The target is a MoaD/ThiS family protein from Desulfallaceae, possibly just one domain of it.

Target sequence: MPRCARNDEGKRKIGLIIIELRGPLARYGCEHGEKGRIEAKADNGVTVRQILNQVPIPLQHVGLIVVNGKKGSLQTMLSEGDSVVIFPVVAGG

Starting binder sequence: SLENLSEEEREDAIEIAIAMFLNIGFDYLKDYEAISRLGKRFERYVKRTRDVRKGFRIARAIRRRLERGFRNPEELMRYLDELMGQ

Modelled complex:
């Protein structure tokens, strides 16, 4: 059973970081019935990794991380209102 | 083969093609606005057509063009449009 992190107490995204999980990773996110979505609060210096540790996502399958349109990483620190898109590992190449 | 995909598998493969395209962009370009414009155009195309095989072919063609060099993002955008038949 995928475990979505949900702390939306009424208004939905004020002070929130939105993570969108793409492709096969989408099964690990679920918010308001939206597959592939994780919402998290922006506490001091929270990183992509720290948010992902709250769900049962296999980090070895996490590939490209895009933060506000720029390439990021598991160590990228996030702020209120940041948008994160996470793609699966691209095999081969 | 990409021809025997379920609906869910096809959607997953589309996202993988987009990831490949964006990775190529980030590997060769420093202009994040250009990467974003190219990526959005490619994503729109692949999601509309659902043609995963052509999506991967386009991504590889863009990589080859980037390896040979280009003068500006507008040239690359026009090349992408040509590959998409637009």
């Amino acid at each position: 059973m995928p475990r979505c992190a949900r702390n939306d107490e009424g208004k939905r995204k004020i002070g929130l970081i939105i993570i969108e999980l793409r492709g096969p990773l989408a099964r690990y996110g679920c918010e308001h019935g939206e597959k592939g979505r994780i919402e998290a609060k922006a506490d001091n210096g929270v990183t992509v990794r720290q948010i992902l540790n709250q769900v049962p996502i296999p980090l070895q399958h996490v590939g490209l991380i895009v933060v506000n349109g720029k390439k990021g990483s598991l160590q990228t620190m996030l702020s209120e209102g940041d948008s994160v898109v996470i793609f699966p590992v691209v095999a081969g190449g | 083969s990409l021809e025997n995909l379920s609906e869910e598998e096809r959607e997953d493969a589309i996202e993988i093609a987009i990831a490949m395209f964006l990775n190529i962009g980030f590997d060769y370009l420093k202009d994040y606005e250009a990467i974003s414009r190219l990526g959005k155009r490619f994503e729109r195309y692949v999601k509309r057509t659902r043609d995963v095989r052509k999506g991967f072919r386009i991504a590889r063609a863009i990589r080859r063009r980037l390896e040979r060099g280009f003068r500006n993002p507008e040239e690359l955008m026009r090349y992408l449009d040509e590959l998409m038949g637009q």

All structures and outcomes here are computed predictions, and no binding has been measured.

Problem: What is the effect of S1D, in the loop at the binder's N-terminus?

Solution: The mutation is predicted to be deleterious, so the starting design remains the parent sequence. Ser1 has no lasting contact with the target, yet with a negatively charged aspartate in its place the binder cannot be positioned with confidence. The contacts do not explain why.

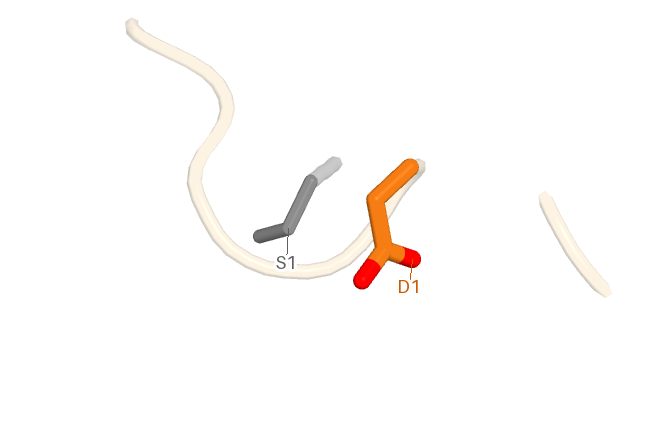
Close-up of S1D, with no target residue near enough to draw; close-ups show the old side chain in gray, the new one in orange and target residues in blue. Dashes in these pictures mark polar contacts in a single prediction; some don't hold up in repeat predictions, and the text doesn't count them.

Problem: How does G25L, in the binder's first helix, compare with the parent sequence?

Solution: Predicted affinity is much higher, and this variant becomes the parent sequence. Neither Gly25 nor Leu25 touches the target consistently, and the only contact change is that binder Asp12 no longer rests on target Gly23. The gain may arise within the binder: leucine favors a helix far more than flexible glycine does, and could steady the helix that carries most of the interface.

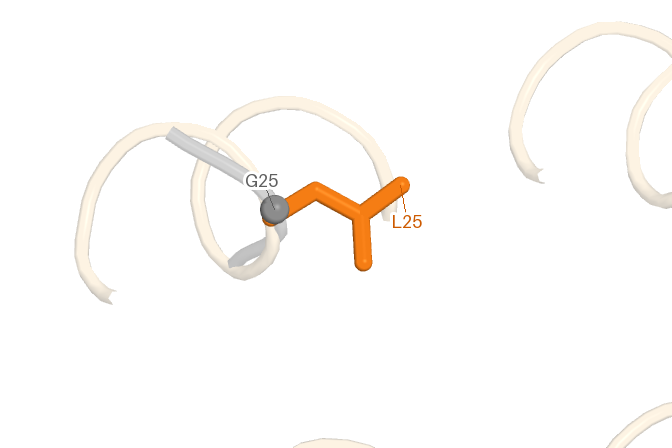
Close-up of G25L, with no target residue within drawing distance.

Problem: What happens when N23P in the first helix is combined with Y32D in the second?

Solution: The pair is predicted to be damaging and is discarded. Binder position 23 still lies against target Leu64, and position 32 against target Lys70. Binder Ile16 even gains contact with target Pro24 and Pro88, as does binder Ala19 with Pro88. Added contacts are therefore no guarantee of improvement. Proline may strain the helix, or aspartate may cover the lysine's hydrocarbon stem less well than tyrosine, but this trial cannot separate the two.

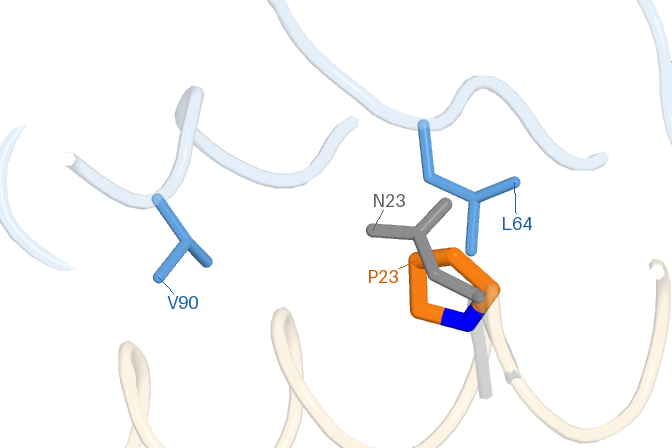
Close-up of N23P with target Leu64 and Val90.

Problem: How does the binder respond to D12L, early in its first helix?

Solution: It is predicted to bind much more weakly, and Asp12 stays. The aspartate sits against target Pro24, whereas the leucine variant has no reliable placement. Leucine might seem a natural partner for a proline ring, but this site may need a shorter or acidic side chain.

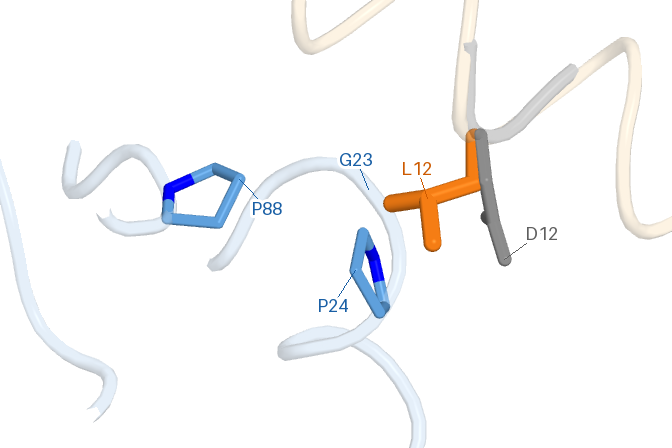
Close-up of D12L, with the variant overlaid on the earlier design's pose, showing target Gly23, Pro24 and Pro88.

Problem: What does A19R do in the middle of the first helix?

Solution: This mutation is predicted to be strongly deleterious and is not kept. Binder Ala19 sets its methyl group against target Phe87, and with arginine no dependable complex emerges. A long, charged side chain probably finds neither room nor a polar partner on this hydrophobic surface.

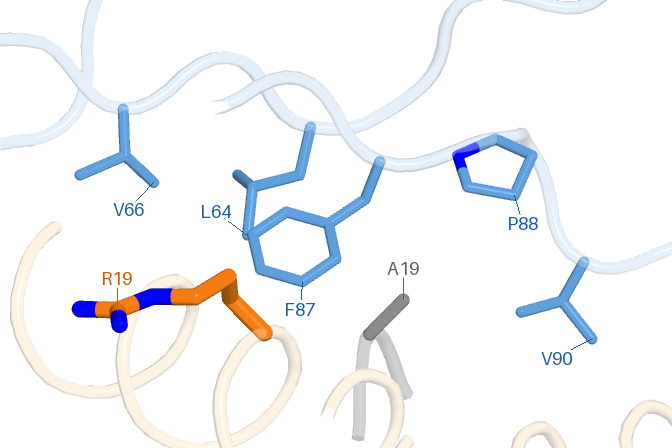
Close-up of A19R with target Leu64, Val66, Phe87, Pro88 and Val90.

Problem: How do M20R in the first helix and E43D in the second fare together?

Solution: Predicted affinity is far lower, so the parent sequence stands. Binder Met20 lies on target Val90, and binder Glu43 forms a salt bridge with target Arg22. The variant sits differently: Arg20 has no regular partner, and Asp43 only grazes target Ala91. Charging a hydrophobic contact and shortening a salt-bridging side chain are both plausible causes.

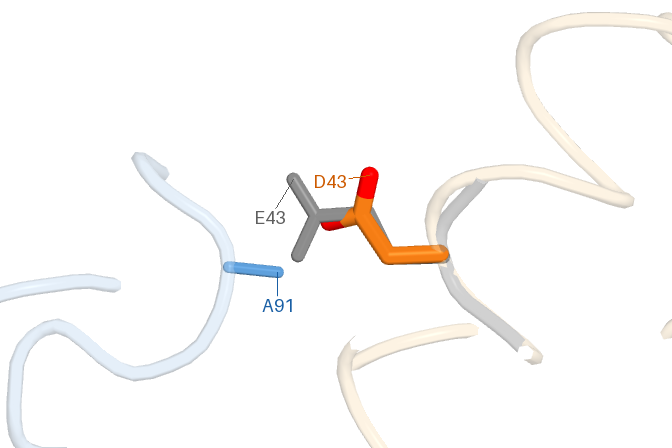
Close-up of E43D, with the old binder overlaid on the new pose, showing target Ala91.

Problem: What follows from E43Y alone, in the second helix?

Solution: The change is predicted to be very damaging, and Glu43 is retained. Tyrosine lacks the negative charge that pairs the glutamate with target Arg22, and the variant's position on the target becomes uncertain. This suggests that the salt bridge helps anchor the binder, although the ring's bulk could also interfere.

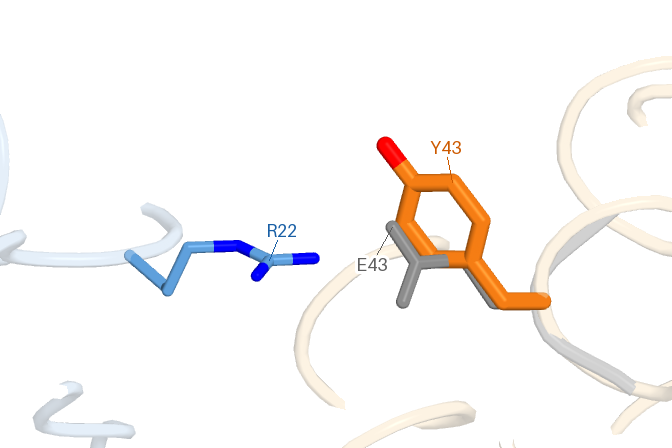
Close-up of E43Y, with the variant overlaid on the earlier design's pose, showing target Arg22.

Problem: What is the result of E15Q with I18Y, about one turn apart in the first helix?

Solution: The variant is predicted to bind more weakly and is set aside. In the parent sequence, Glu15 lies against target Arg22 and Gly23 and forms a salt bridge with the arginine, while Ile18 meets target Phe87. The mutated binder takes another orientation, with Gln15 against target Leu64 and Lys71, and Tyr18 brushing target Leu64 and Val90. Either the lost charge or the larger ring could drive the move.

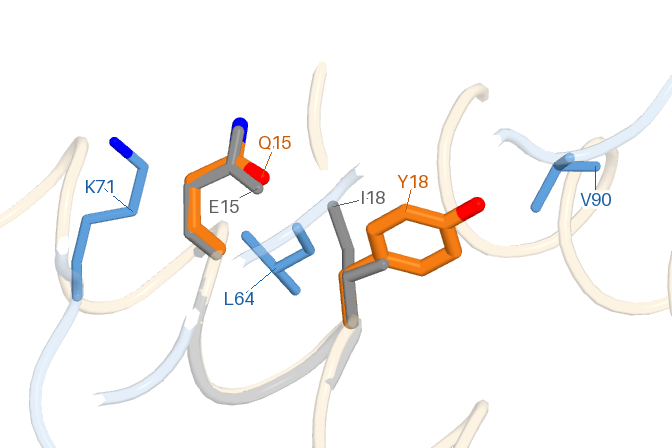
Close-up of E15Q and I18Y, with the old binder overlaid on the new pose, showing target Leu64, Lys71 and Val90.

Problem: How does L22E, in the first helix, affect the design?

Solution: Predicted affinity is much lower, and Leu22 remains. This binder leucine nestles against target Leu64 and Phe87, while the glutamate variant finds no convincing placement. The likely cost is moving a carboxylate out of water and onto nonpolar side chains that cannot compensate for its charge.

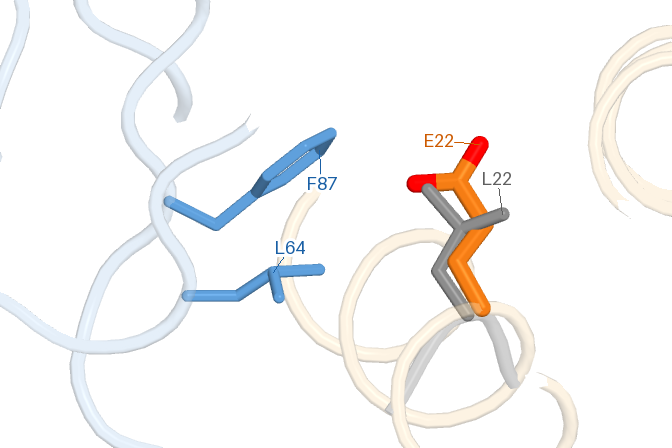
Close-up of L22E, with the variant overlaid on the earlier design's pose, showing target Leu64 and Phe87.

Problem: What happens with the adjacent first-helix mutations E15Y and I16W?

Solution: Together they are predicted to be highly deleterious, and neither is carried forward. Binder Glu15 pairs with target Arg22 and binder Ile16 touches target Val90, but with aromatic rings at both positions the complex is poorly defined. Crowding, loss of the salt bridge, or both may be responsible.

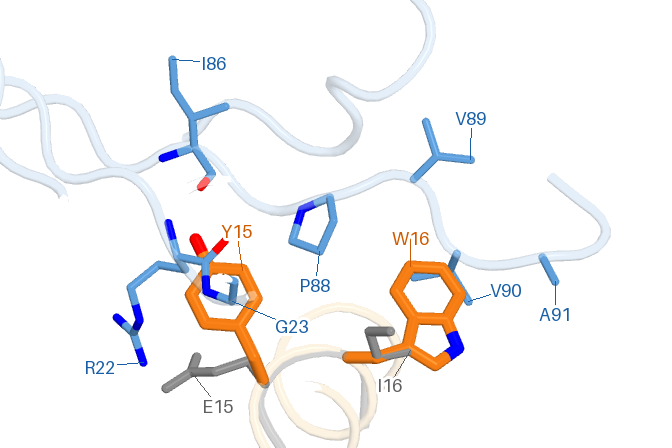
Close-up of E15Y and I16W, with the variant overlaid on the earlier design's pose, showing target Arg22, Gly23, Ile86, Pro88, Val89, Val90 and Ala91.

Problem: How do D12K and F26Y, toward opposite ends of the first helix, compare with the parent sequence?

Solution: This binder is predicted to bind far more weakly and is dropped. Its Lys12 reverses the charge beside target Pro24, and its Tyr26 adds a hydroxyl to a ring that lies against target Leu64, Val66, Lys70 and Lys71. No trustworthy arrangement results, and this trial alone cannot assign the loss to either mutation.

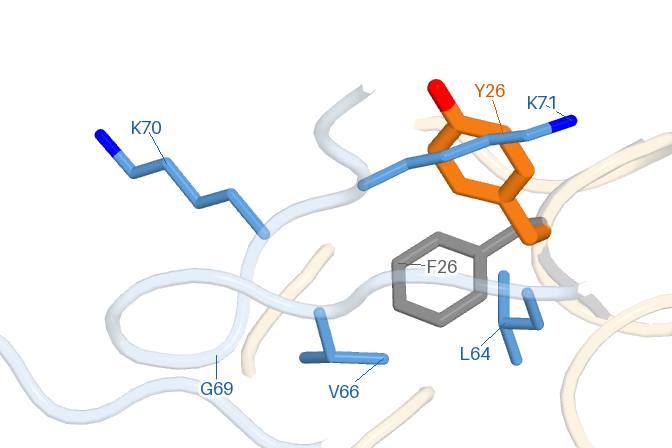
Close-up of F26Y, with the variant overlaid on the earlier design's pose, showing target Leu64, Val66, Gly69, Lys70 and Lys71.

Problem: What does F26Y do by itself?

Solution: It is predicted to be severely damaging, so Phe26 is kept. Even with Asp12 intact, the binder loses its well-defined position. Target Leu64, Val66 and the stems of Lys70 and Lys71 appear to form a snug, nonpolar seat with no place for a hydroxyl. F26Y could thus account for the previous result, leaving the effect of D12K unknown.

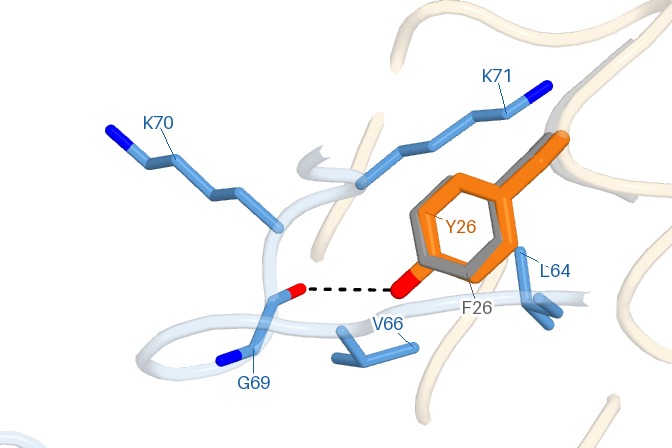
Close-up of F26Y with target Leu64, Val66, Gly69, Lys70 and Lys71.

Problem: What is the effect of I16S with N23V, both in the first helix?

Solution: Predicted affinity is far lower, and the parent sequence is unchanged. Binder Ser16 only skims target Val90, which isoleucine contacts more fully, while binder Val23 keeps the asparagine's contact with target Leu64. Lost hydrophobic contact at position 16 is a reasonable explanation, but valine's modest helix preference may contribute.

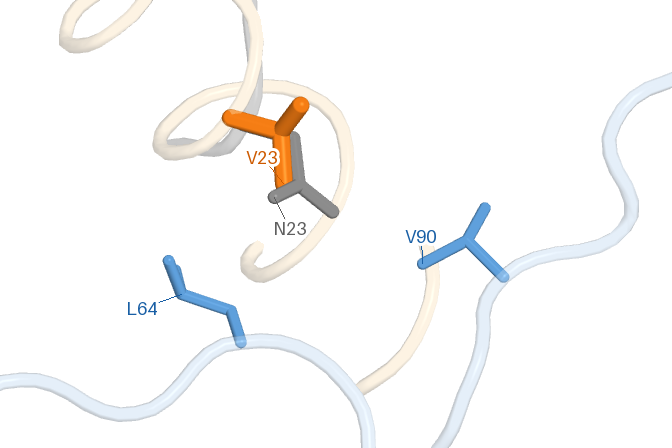
Close-up of N23V with target Leu64 and Val90.

Problem: What is the effect of I16M with N23K, at the same positions?

Solution: The pair is predicted to be strongly advantageous, and both mutations join G25L in the parent sequence. Binder Met16 keeps the contact with target Val90 and also reaches Pro24 and Pro88. Binder Lys23 only lightly touches target Leu64 and Val90. Some close packing disappears: binder Glu15 with target Arg22 (their salt bridge survives), binder Ile18 with target Phe87, and binder Leu22 with target Leu64. Flexible methionine may fit this nonpolar surface better, and lysine favors a helix more than asparagine does, but neither can be credited separately.

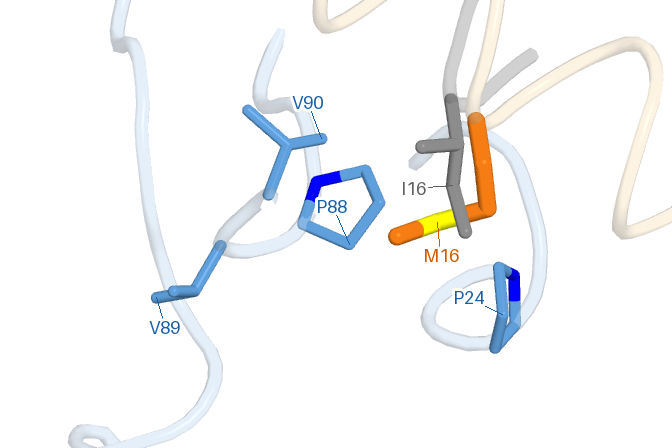
Close-up of I16M with target Pro24, Pro88, Val89 and Val90.

Problem: How does R63F, in the binder's third helix, fare?

Solution: The variant is predicted to bind much more weakly, so Arg63 stays. The arginine donates a hydrogen bond to the backbone of target Gly92, near the C-terminus. Phenylalanine's side chain cannot do this and makes no sustained contact, and binder Met16 also loses touch with target Pro24. The hydrogen bond may help hold the target's tail in place.

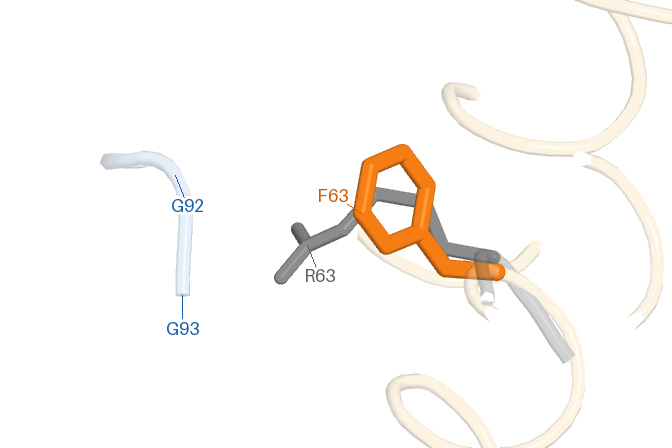
Close-up of R63F with target Gly92 and Gly93.

Problem: What does R60E, also in the third helix, do?

Solution: It is predicted to be neutral and is not adopted. Neither Arg60 nor Glu60 engages the target steadily, which may be why reversing this charge is tolerated.

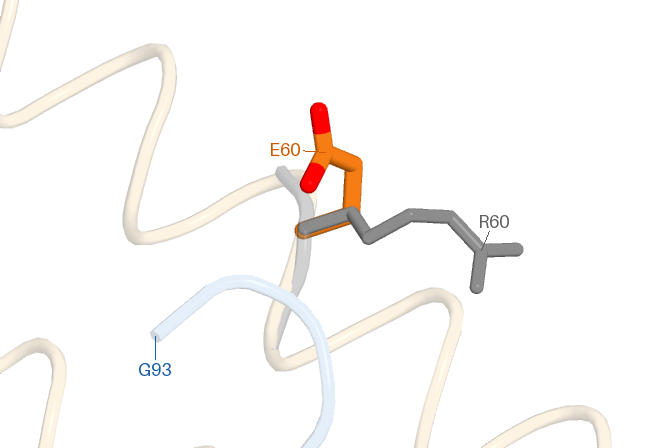
Close-up of R60E with target Gly93.

The best design overall carries I16M, N23K and G25L. It has a confidently modelled interface and is predicted to bind much more tightly than the starting design.

Final binder sequence: SLENLSEEEREDAIEMAIAMFLKILFDYLKDYEAISRLGKRFERYVKRTRDVRKGFRIARAIRRRLERGFRNPEELMRYLDELMGQ

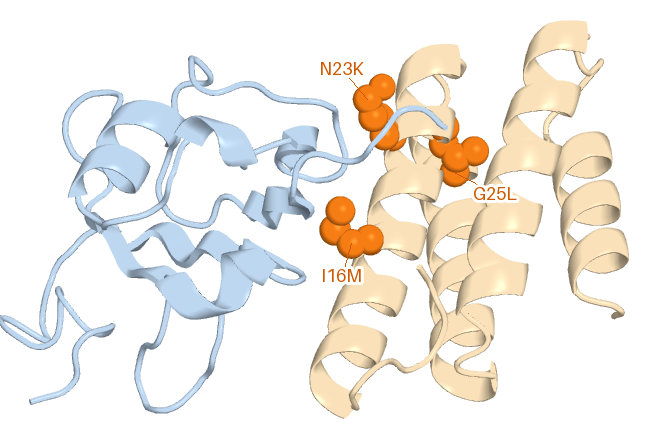
The whole final complex, with the target in pale blue, the binder in pale orange and the side chains that differ from the start as orange spheres.

For this target, the predictions favor a stable first helix with a nonpolar face. On the binder, that means small Ala19 and aliphatic Leu22 against target Phe87, and Phe26 against target Leu64, Val66, Lys70 and Lys71. Met16 and Met20 cover target Val90, with Met16 extending to Pro24 and Pro88, although both positions were changed only in paired mutations. Leu25 seems to help indirectly, and Lys23 is favored in combination with Met16.

Around this core, the predictions favor acidic binder residues at 15 and 43 for target Arg22, Asp12 beside target Pro24, and a hydrogen-bond donor such as Arg63 for the backbone of target Gly92. Binder Asp27 also forms a salt bridge with target Lys71, and binder Tyr32 rests on target Lys70, though neither was tested alone. The changes to avoid are charges at binder positions 19 and 22, a hydroxyl on the ring at 26, and large, uncharged replacements for Asp12, Glu43 or Arg63.